# Side-chain replacements in a minibinder against NusB

A phenylalanine at the end of a helix offers a broad aromatic face to anything that docks at this site on NusB, a transcription antitermination protein from Pseudomonadota. The binder here is a 72-residue miniprotein with three helices. All structures are computed, and every effect described rests on how a structure prediction model rates the interface, with nothing measured.

Target sequence: MAKFVSEKIRKKSGARLAAVQAAYMAAFSGLSVDEVVEDFLKGEIGRYAIEEDGLSGEHLVELEEMDKPYFEKIVRGVHANKESLEKSLRLHLKDGSAYDHMNATMQALLLCAMYELAYTTDVDAKIIIQEYVDLAYAFFMKNEPKMINALLDQIAKDVRI

Starting binder: GINFDGAKAQAEEILDEVESNSGDDAEQVYRLFKIMFGPIIEKLEKKGLTDEADQLKEIRKQAKEAAKQQQQ

Folding the sequences together gives this model.
């Protein structure tokens, strides 16, 4: 339950969501990673989610504060290591080209998760996997979260040993 | 700056994808649009590019309506 989760855990979960959004935005918006990161850190973007309220349409809901250093580490780490992260992702798939055919949200999620598994060794791999599977349940309606869980389990076995 | 023409083209492609799918597939495409385009719409509003932000919001609204129709 959210009220039994420490503030530090919630802020890192928020940082992971923001990192996936930032990686996605940087991939197609024409904005540099520096500009995207600066905008998120200033709280100028990524502060709101859209919620539907039945007949009257949509409204904005303000998100909790995120762990800003954790967010920046993920986004910049993904940017700096994107090619090697993608290479590793392709190697863990039966058909490496499957990565290139995934939707951009899936790619951004997997890049952030792969970065944390490979570089954030002071965080238990099971914690990282669960956090990104939780995000996948927020993003996807079908079998994607289960497939992500299996893939990240395999990756963790290779990169955490 | 923002590549608004690119962002709009991406949004229109997503709307076409919603319209080309049905059931859970259409809803999934719309849900991803809603989550992932939030920050770029916020950025446009922050820069005072209100007409541009409204154009993306209108495409999102069209995608929402298309996803609802595909449920039938």
């Amino acid at each position: 339950m959210a009220k039994f989760v420490s503030e530090k855990i919630r802020k890192k979960s928020g940082a992971r969501l923001a990192a996936v959004q930032a990686a996605y935005m940087a991939a197609f918006s024409g904005l540099s990673v520096d500009e995207v990161v600066e905008d998120f850190l200033k709280g100028e973007i990524g502060r709101y989610a859209i919620e539907e309220d039945g007949l009257s349409g949509e409204h904005l809901v303000e998100l909790e504060e995120m762990d800003k250093p954790y967010f920046e580490k993920i986004v910049r780490g993904v940017h700096a290591n994107k090619e090697s992260l993608e290479k590793s992702l392709r190697l863990h798939l039966k058909d490496g080209s499957a990565y290139d055919h995934m939707n951009a949200t899936m790619q951004a999620l997997l890049l952030c998760a792969m970065y944390e598994l490979a570089y954030t060794t002071d965080v238990d791999a099971k914690i990282i996997i669960q956090e990104y599977v939780d995000l996948a349940y927020a993003f996807f309606m079908k079998n994607e979260p289960k497939m992500i869980n299996a893939l990240l389990d395999q990756i963790a076995k290779d990169v955490r040993i | 700056g923002i590549n608004f023409d690119g962002a709009k083209a991406q949004a229109e492609e997503i709307l076409d994808e919603v319209e080309s799918n049905s059931g859970d597939d259409a809803e999934q495409v719309y849900r991803l649009f809603k989550i992932m385009f939030g920050p770029i719409i916020e950025k446009l509003e922050k820069k005072g590019l209100t007409d541009e932000a409204d154009q993306l919001k209108e495409i999102r609204k069209q995608a929402k309506e298309a996803a609802k129709q595909q449920q039938q």

That phenylalanine is NusB F28, and in the starting model binder residues A7, Q10 and F37 lie against it. The binder's second helix makes most of the contacts, running from target M141 and K142, across a largely nonpolar surface around F139, Y24 and M25, to the acidic E35, D39 and E44. The third helix reaches the target strands carrying I50, E52 and E58. All replacements are in the binder, and each mutant is made from and compared with the running best, initially the starting design.

## E to Y at position 42, K to P at position 64

This mutant ranks lower than the starting design. On the second helix, E42 rests on target I45 and hydrogen bonds to the backbone of G46; tyrosine lies against target E44 and I45 but loses that bond. On the third helix, P64 gives up the lysine's contact with target E52. Proline also lacks the amide hydrogen a helix needs, so either replacement could be responsible.

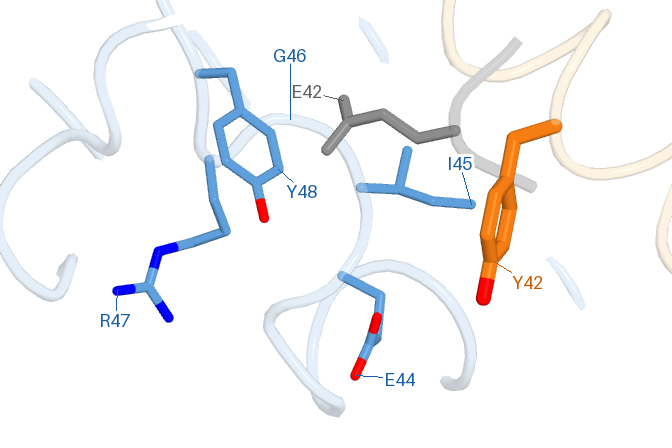
E to Y at position 42 beside target E44, I45 and G46, with the old side chain gray, the new one orange and target residues blue. Dashes in these pictures mark polar contacts in a single prediction; the discussion ignores those that don't recur across predictions.

## I to V at position 35

The valine mutant ranks worse. In the middle of the second helix, I35 touches target F139 while its backbone hydrogen bonds to target Q21. Valine keeps both and adds target I50, though binder Y30 loses its hydrogen bond to target E52. The contacts give no clear explanation; perhaps the smaller side chain fills the space by F139 less well.

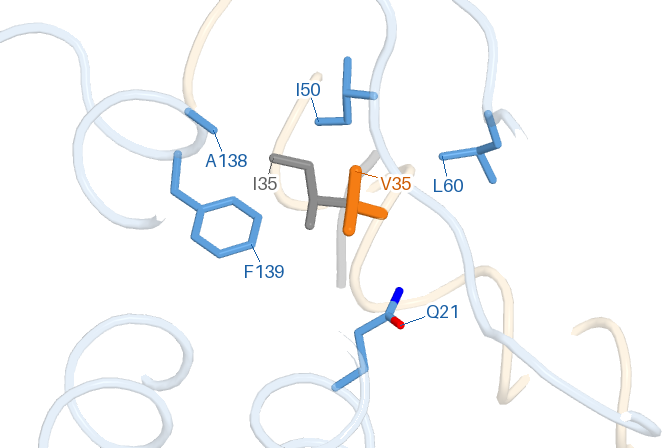
I to V at position 35, with target Q21, I50 and F139.

## I to L at position 2, E to G at position 27, E to R at position 42

The combination underperforms in silico. Originally, I2 in the N-terminal loop touches target L31, E27 on the second helix touches target M141, and E42 engages target I45 and G46. The mutant cannot be placed reliably on NusB, so there are no new contacts to interpret. Glycine may weaken the helix, but its effect is not isolated.

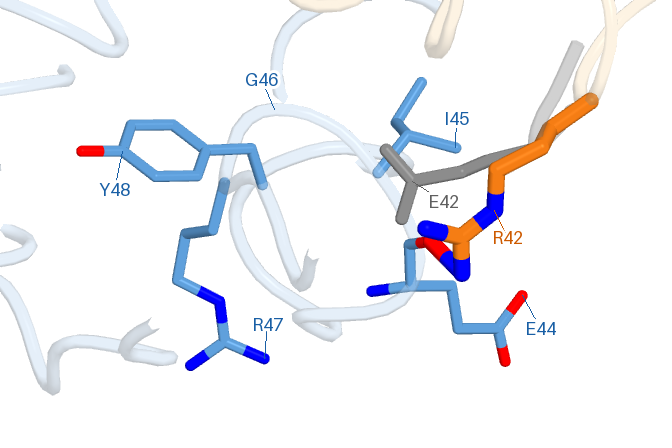
E to R at position 42, with the target stretch from E44 to Y48.

## L to Y at position 32, E to V at position 42, K to L at position 46

Predicted affinity decreases. These second-helix replacements affect the packing of L32 against target T105, F139 and F140, the bond from E42 to target G46, and the salt bridge from K46 to target E44. Again the modelled docking is too uncertain to read. Crowding by the larger tyrosine is one possibility, and loss of polar interactions another.

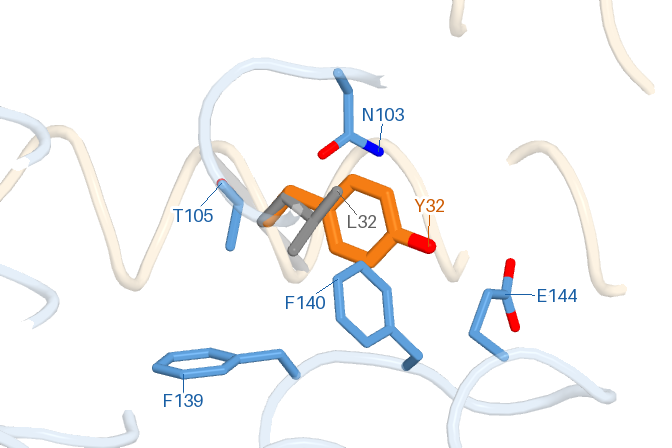
L to Y at position 32, with target N103, T105, F139 and F140.

## A to L at position 7

This mutant ranks far higher and becomes the running best. From the first helix, alanine offers only a methyl group to target F28, whereas leucine reaches both F28 and its neighbour S29. Since this is the only replacement, the gain belongs to it, probably because a larger aliphatic side chain shields more of the ring from water. L7 is carried forward.

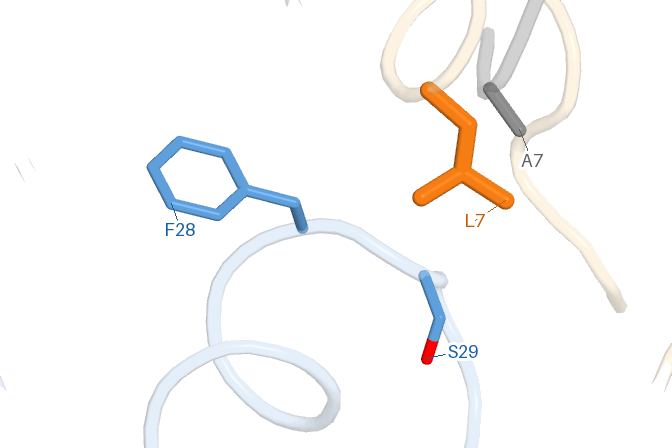
A to L at position 7, with target F28 and S29.

## E to R at position 42

Arginine alone is predicted to diminish binding. It still touches target I45, adds target E44, and moves the hydrogen bond from the backbone of G46 to that of E44. Elsewhere, binder R60 comes off target I50. A positive charge looks attractive beside a glutamate, but no salt bridge appears, and I suspect this loop suits the original bond to G46 better.

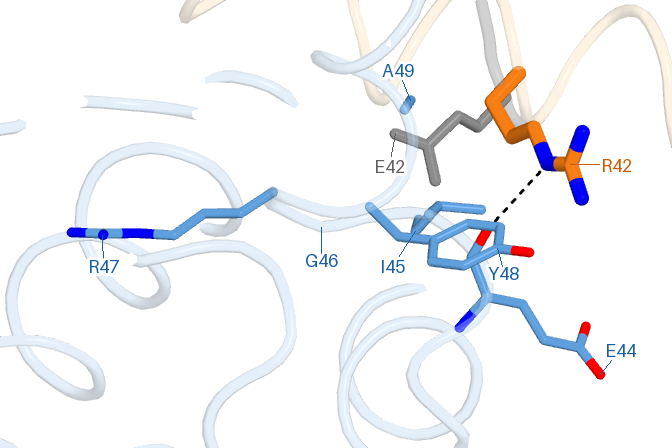
E to R at position 42, with target E44, I45 and G46.

## K to H at position 34, F to L at position 37

The pair ranks far worse than the running best. On the second helix, K34 lies along target I50 and forms a salt bridge with E52; the shorter, mostly neutral histidine touches only target E58. L37 still meets target Y24, but without an aromatic ring. Binder P39 also loses target Q21 and F40, and R60 loses target I50, suggesting a wider loosening that either replacement could cause.

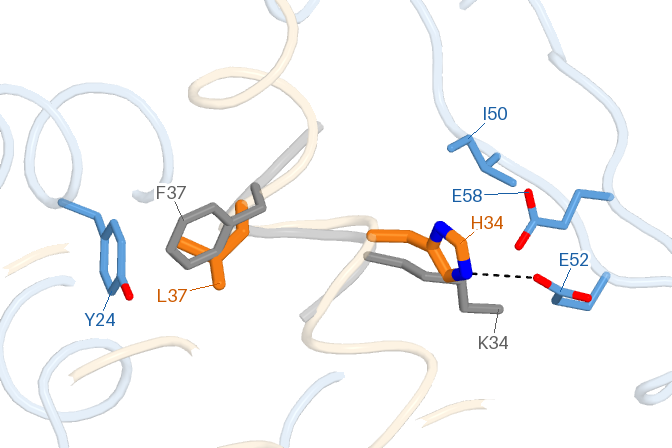
K to H at position 34 and F to L at position 37, with target Y24, I50, E52 and E58.

## D to E at position 25, L to E at position 32

This mutant outperforms the running best in silico, and both replacements are kept. Near the start of the second helix, D25 has a salt bridge to target K142, while the longer E25 lies against M141 and K142. E32 retains leucine's contacts with target T105 and F139 and adds hydrogen bonds to N103 and T105. Glutamate plausibly suits this mixed patch, its methylenes packing while its carboxylate finds polar partners, though the credit cannot be divided between the replacements.

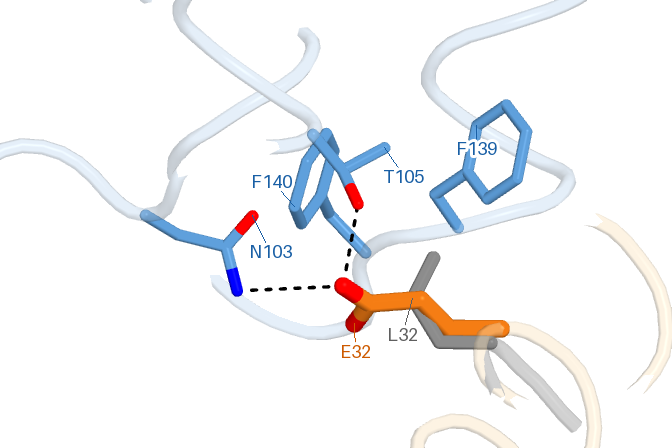
L to E at position 32, with target N103, T105 and F139.

## E to L at position 25, R to V at position 60

Together these lower the predicted affinity. L25 keeps target K142 but loses M141, and has no charge to complement the lysine. On the third helix, V60 makes no lasting contact where arginine reached target I50. Binder Y30 and K34 also lose their polar links to target E52, so the cost may arise in either region.

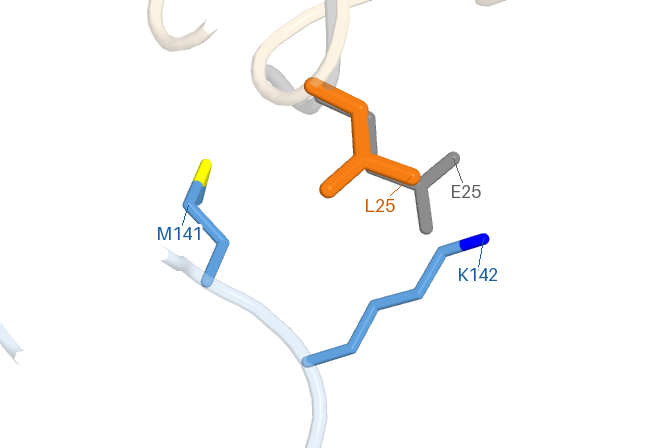
E to L at position 25, with target M141 and K142.

## R to K at position 60

The ranking is essentially unchanged, and R60 stays. Lysine exchanges arginine's packing against target I50 for a salt bridge with E58, while binder Y30 loses its hydrogen bond to target E52. Either long, basic side chain seems acceptable beside these acidic strands.

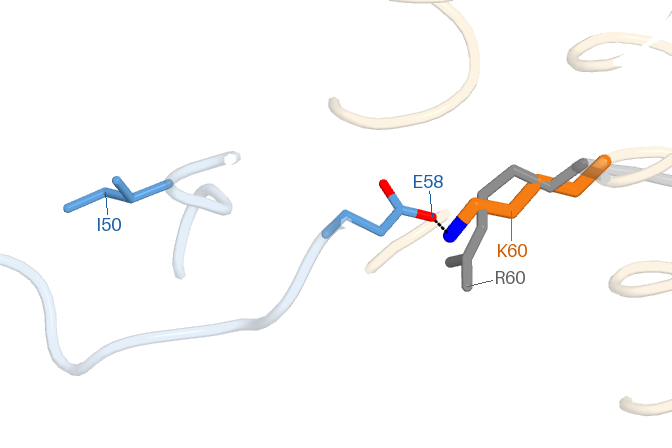
R to K at position 60, with target I50 and E58.

## I to E at position 2, K to R at position 68

Predicted affinity decreases sharply. E2 abandons isoleucine's contact with target L31, and on the third helix R68 trades lysine's contact with target L55 for a salt bridge to E52. The links from binder E32 to target T105 and from binder K47 to target E35 also lose their polar bonds. Uncovering the target leucines may cost more than the new ion pair returns, but neither replacement is tested alone.

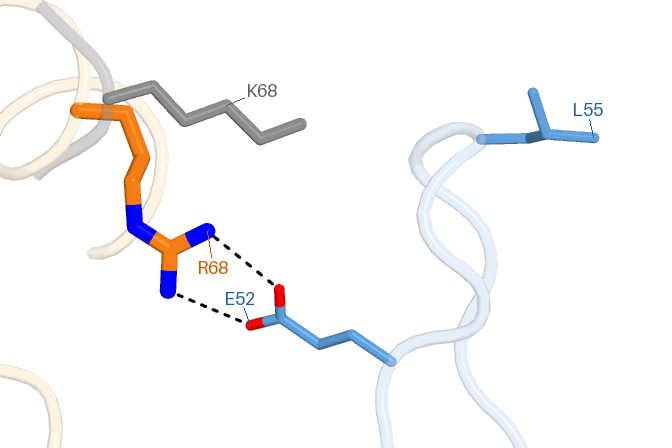
K to R at position 68, with target E52 and L55.

## L to V at position 7

Valine ranks about level with leucine, which is retained. It touches the same target residues, F28 and S29, and binder F37 and I40 now meet F28 as well. The inference is that this spot favors a nonpolar side chain larger than alanine, with some freedom of shape.

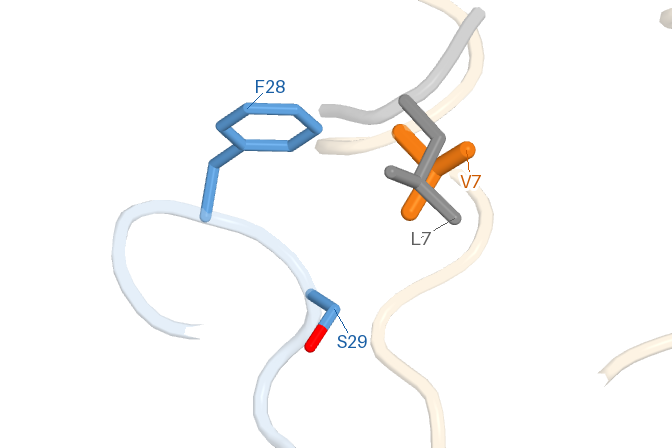
L to V at position 7, with target F28 and S29.

## N to T at position 3, K to Y at position 64

This mutant ranks below the running best. In the N-terminal loop, T3 preserves the main-chain hydrogen bond with target S29 and bonds further to that residue's backbone. Y64 still rests on target E52 but loses lysine's salt bridge to E58, and binder K47 loses its bridge to target E35. The lost charge pairing may outweigh the added bond, although the replacements cannot be judged separately.

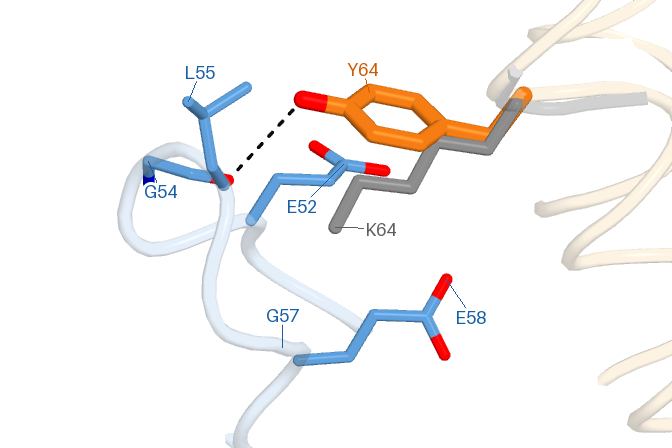
K to Y at position 64, with target E52, L55 and E58.

## L to N at position 7, Y to R at position 30, I to V at position 35

The mutant underperforms by a wide margin in silico. Polar N7 only grazes target F28 and S29, which leucine covered. On the second helix, R30 replaces tyrosine's hydrogen bond and packing at target E52 with a salt bridge. V35 keeps target F139 and its backbone bond to Q21 but no longer packs against that glutamine. Valine here has already ranked worse alone, and uncovering F28 probably adds to the penalty.

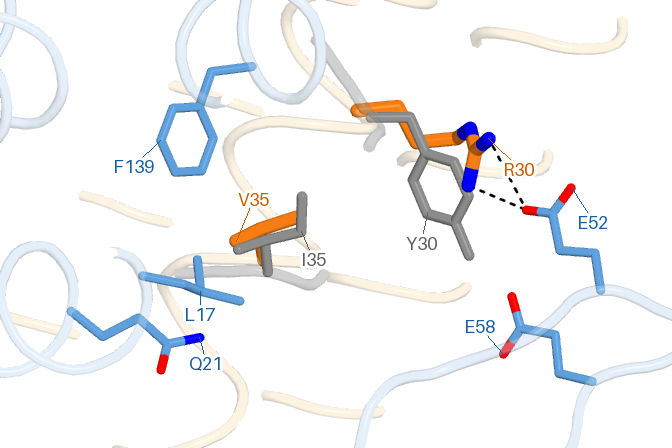
I to V at position 35 and Y to R at position 30, with target Q21, E52 and F139.

## N to D at position 3, L to S at position 7, K to A at position 43

These replacements are predicted to diminish binding greatly. D3 keeps the main-chain bond with target S29. S7 hydrogen bonds to the backbone of target F28 but gives up leucine's packing. On the second helix, K43 lays its chain across target M25 and L31 and pairs its charge with E35 and D39, whereas alanine merely brushes target M25 and I45. The losses at positions 7 and 43 are both plausible causes.

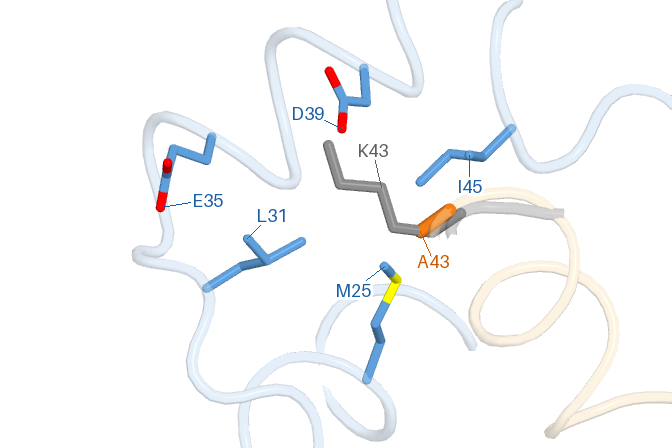
K to A at position 43, with target M25, L31, E35 and D39.

## G to N at position 1

Predicted affinity hardly moves, so G1 remains. Glycine only skims target S29, G30 and L31, and asparagine makes similarly faint contact with S29 and G30. The very end of the binder chain appears to contribute little.

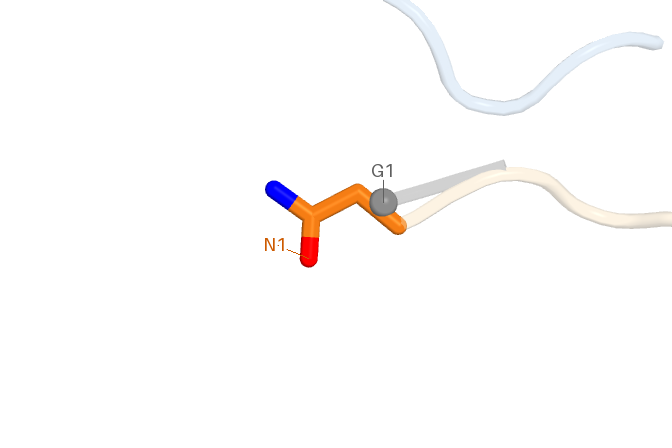
G to N at position 1, with no target residue near enough to be drawn.

## Q to S at position 28, M to I at position 36, K to L at position 46

This mutant ranks better and becomes the running best, keeping all three second-helix replacements. Binder Q28 hydrogen bonds to the backbone of target Y137 and A138 and touches F139 through M141. Serine touches only M141, but binder R31 takes up a bond to the Y137 backbone. I36 keeps methionine's contacts with target Y24, T105 and F139 while losing V20 and Q21, and L46 rests on target E44 as lysine did.

The contacts mostly thin out, so they do not explain the gain. Isoleucine is less flexible than methionine and may be cheaper to hold in place, but no replacement here can be singled out.

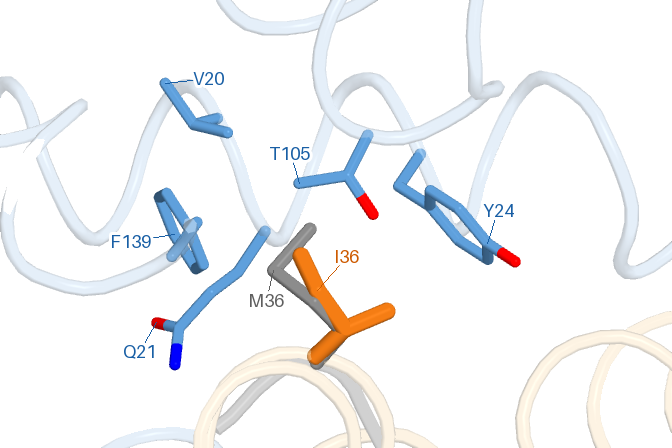
M to I at position 36, with target V20, Q21, Y24, T105 and F139.

## The resulting design

The best design overall ranks far higher than the start, and its interface is predicted with confidence. It carries A to L at position 7, D to E at position 25, Q to S at position 28, L to E at position 32, M to I at position 36 and K to L at position 46.

Final binder: GINFDGLKAQAEEILDEVESNSGDEAESVYREFKIIFGPIIEKLELKGLTDEADQLKEIRKQAKEAAKQQQQ

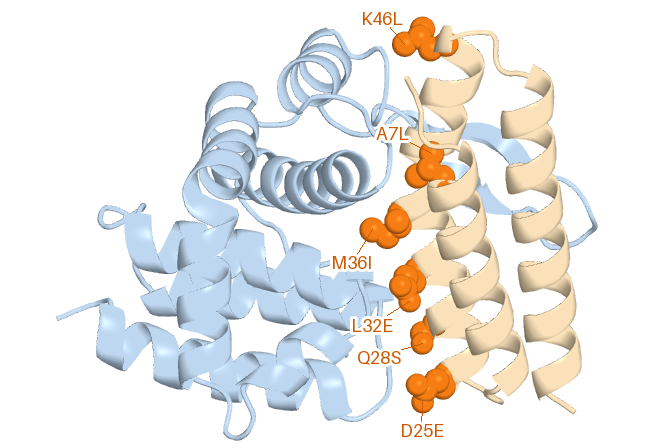
The whole final complex, with NusB pale blue, the binder pale orange and the side chains that differ from the start as orange spheres.

## What NusB wants from a binder

The predictions most clearly favor a branched nonpolar side chain, leucine or valine, at binder position 7 over target F28. Along the second helix they favor a hydrophobic face of I35, I36, F37, P39 and I40 against target Q21, Y24, M25 and F139, with isoleucine preferred to valine at position 35. Binder I2 extends this nonpolar cover to target L31.

Around that core, the favored designs use side chains that both pack and make polar bonds: E32 at target N103 and T105, E25 at target K142, E42 at target I45 and G46, and K43 at target E35 and D39. Binder Y30, K34, K64 and arginine or lysine at position 60 face the acidic target strands. Apart from positions 42 and 60, this evidence comes from combined replacements and is less certain.

The predictions argue against replacing E42, since every mutant that does so ranks lower. More tentatively, they disfavor polar residues at positions 2 and 7, proline in the third helix, and removing the long basic side chains at positions 34, 43, 60 and 64. A new hydrogen bond or salt bridge is no assurance of higher predicted affinity, especially when existing packing is given up to make it.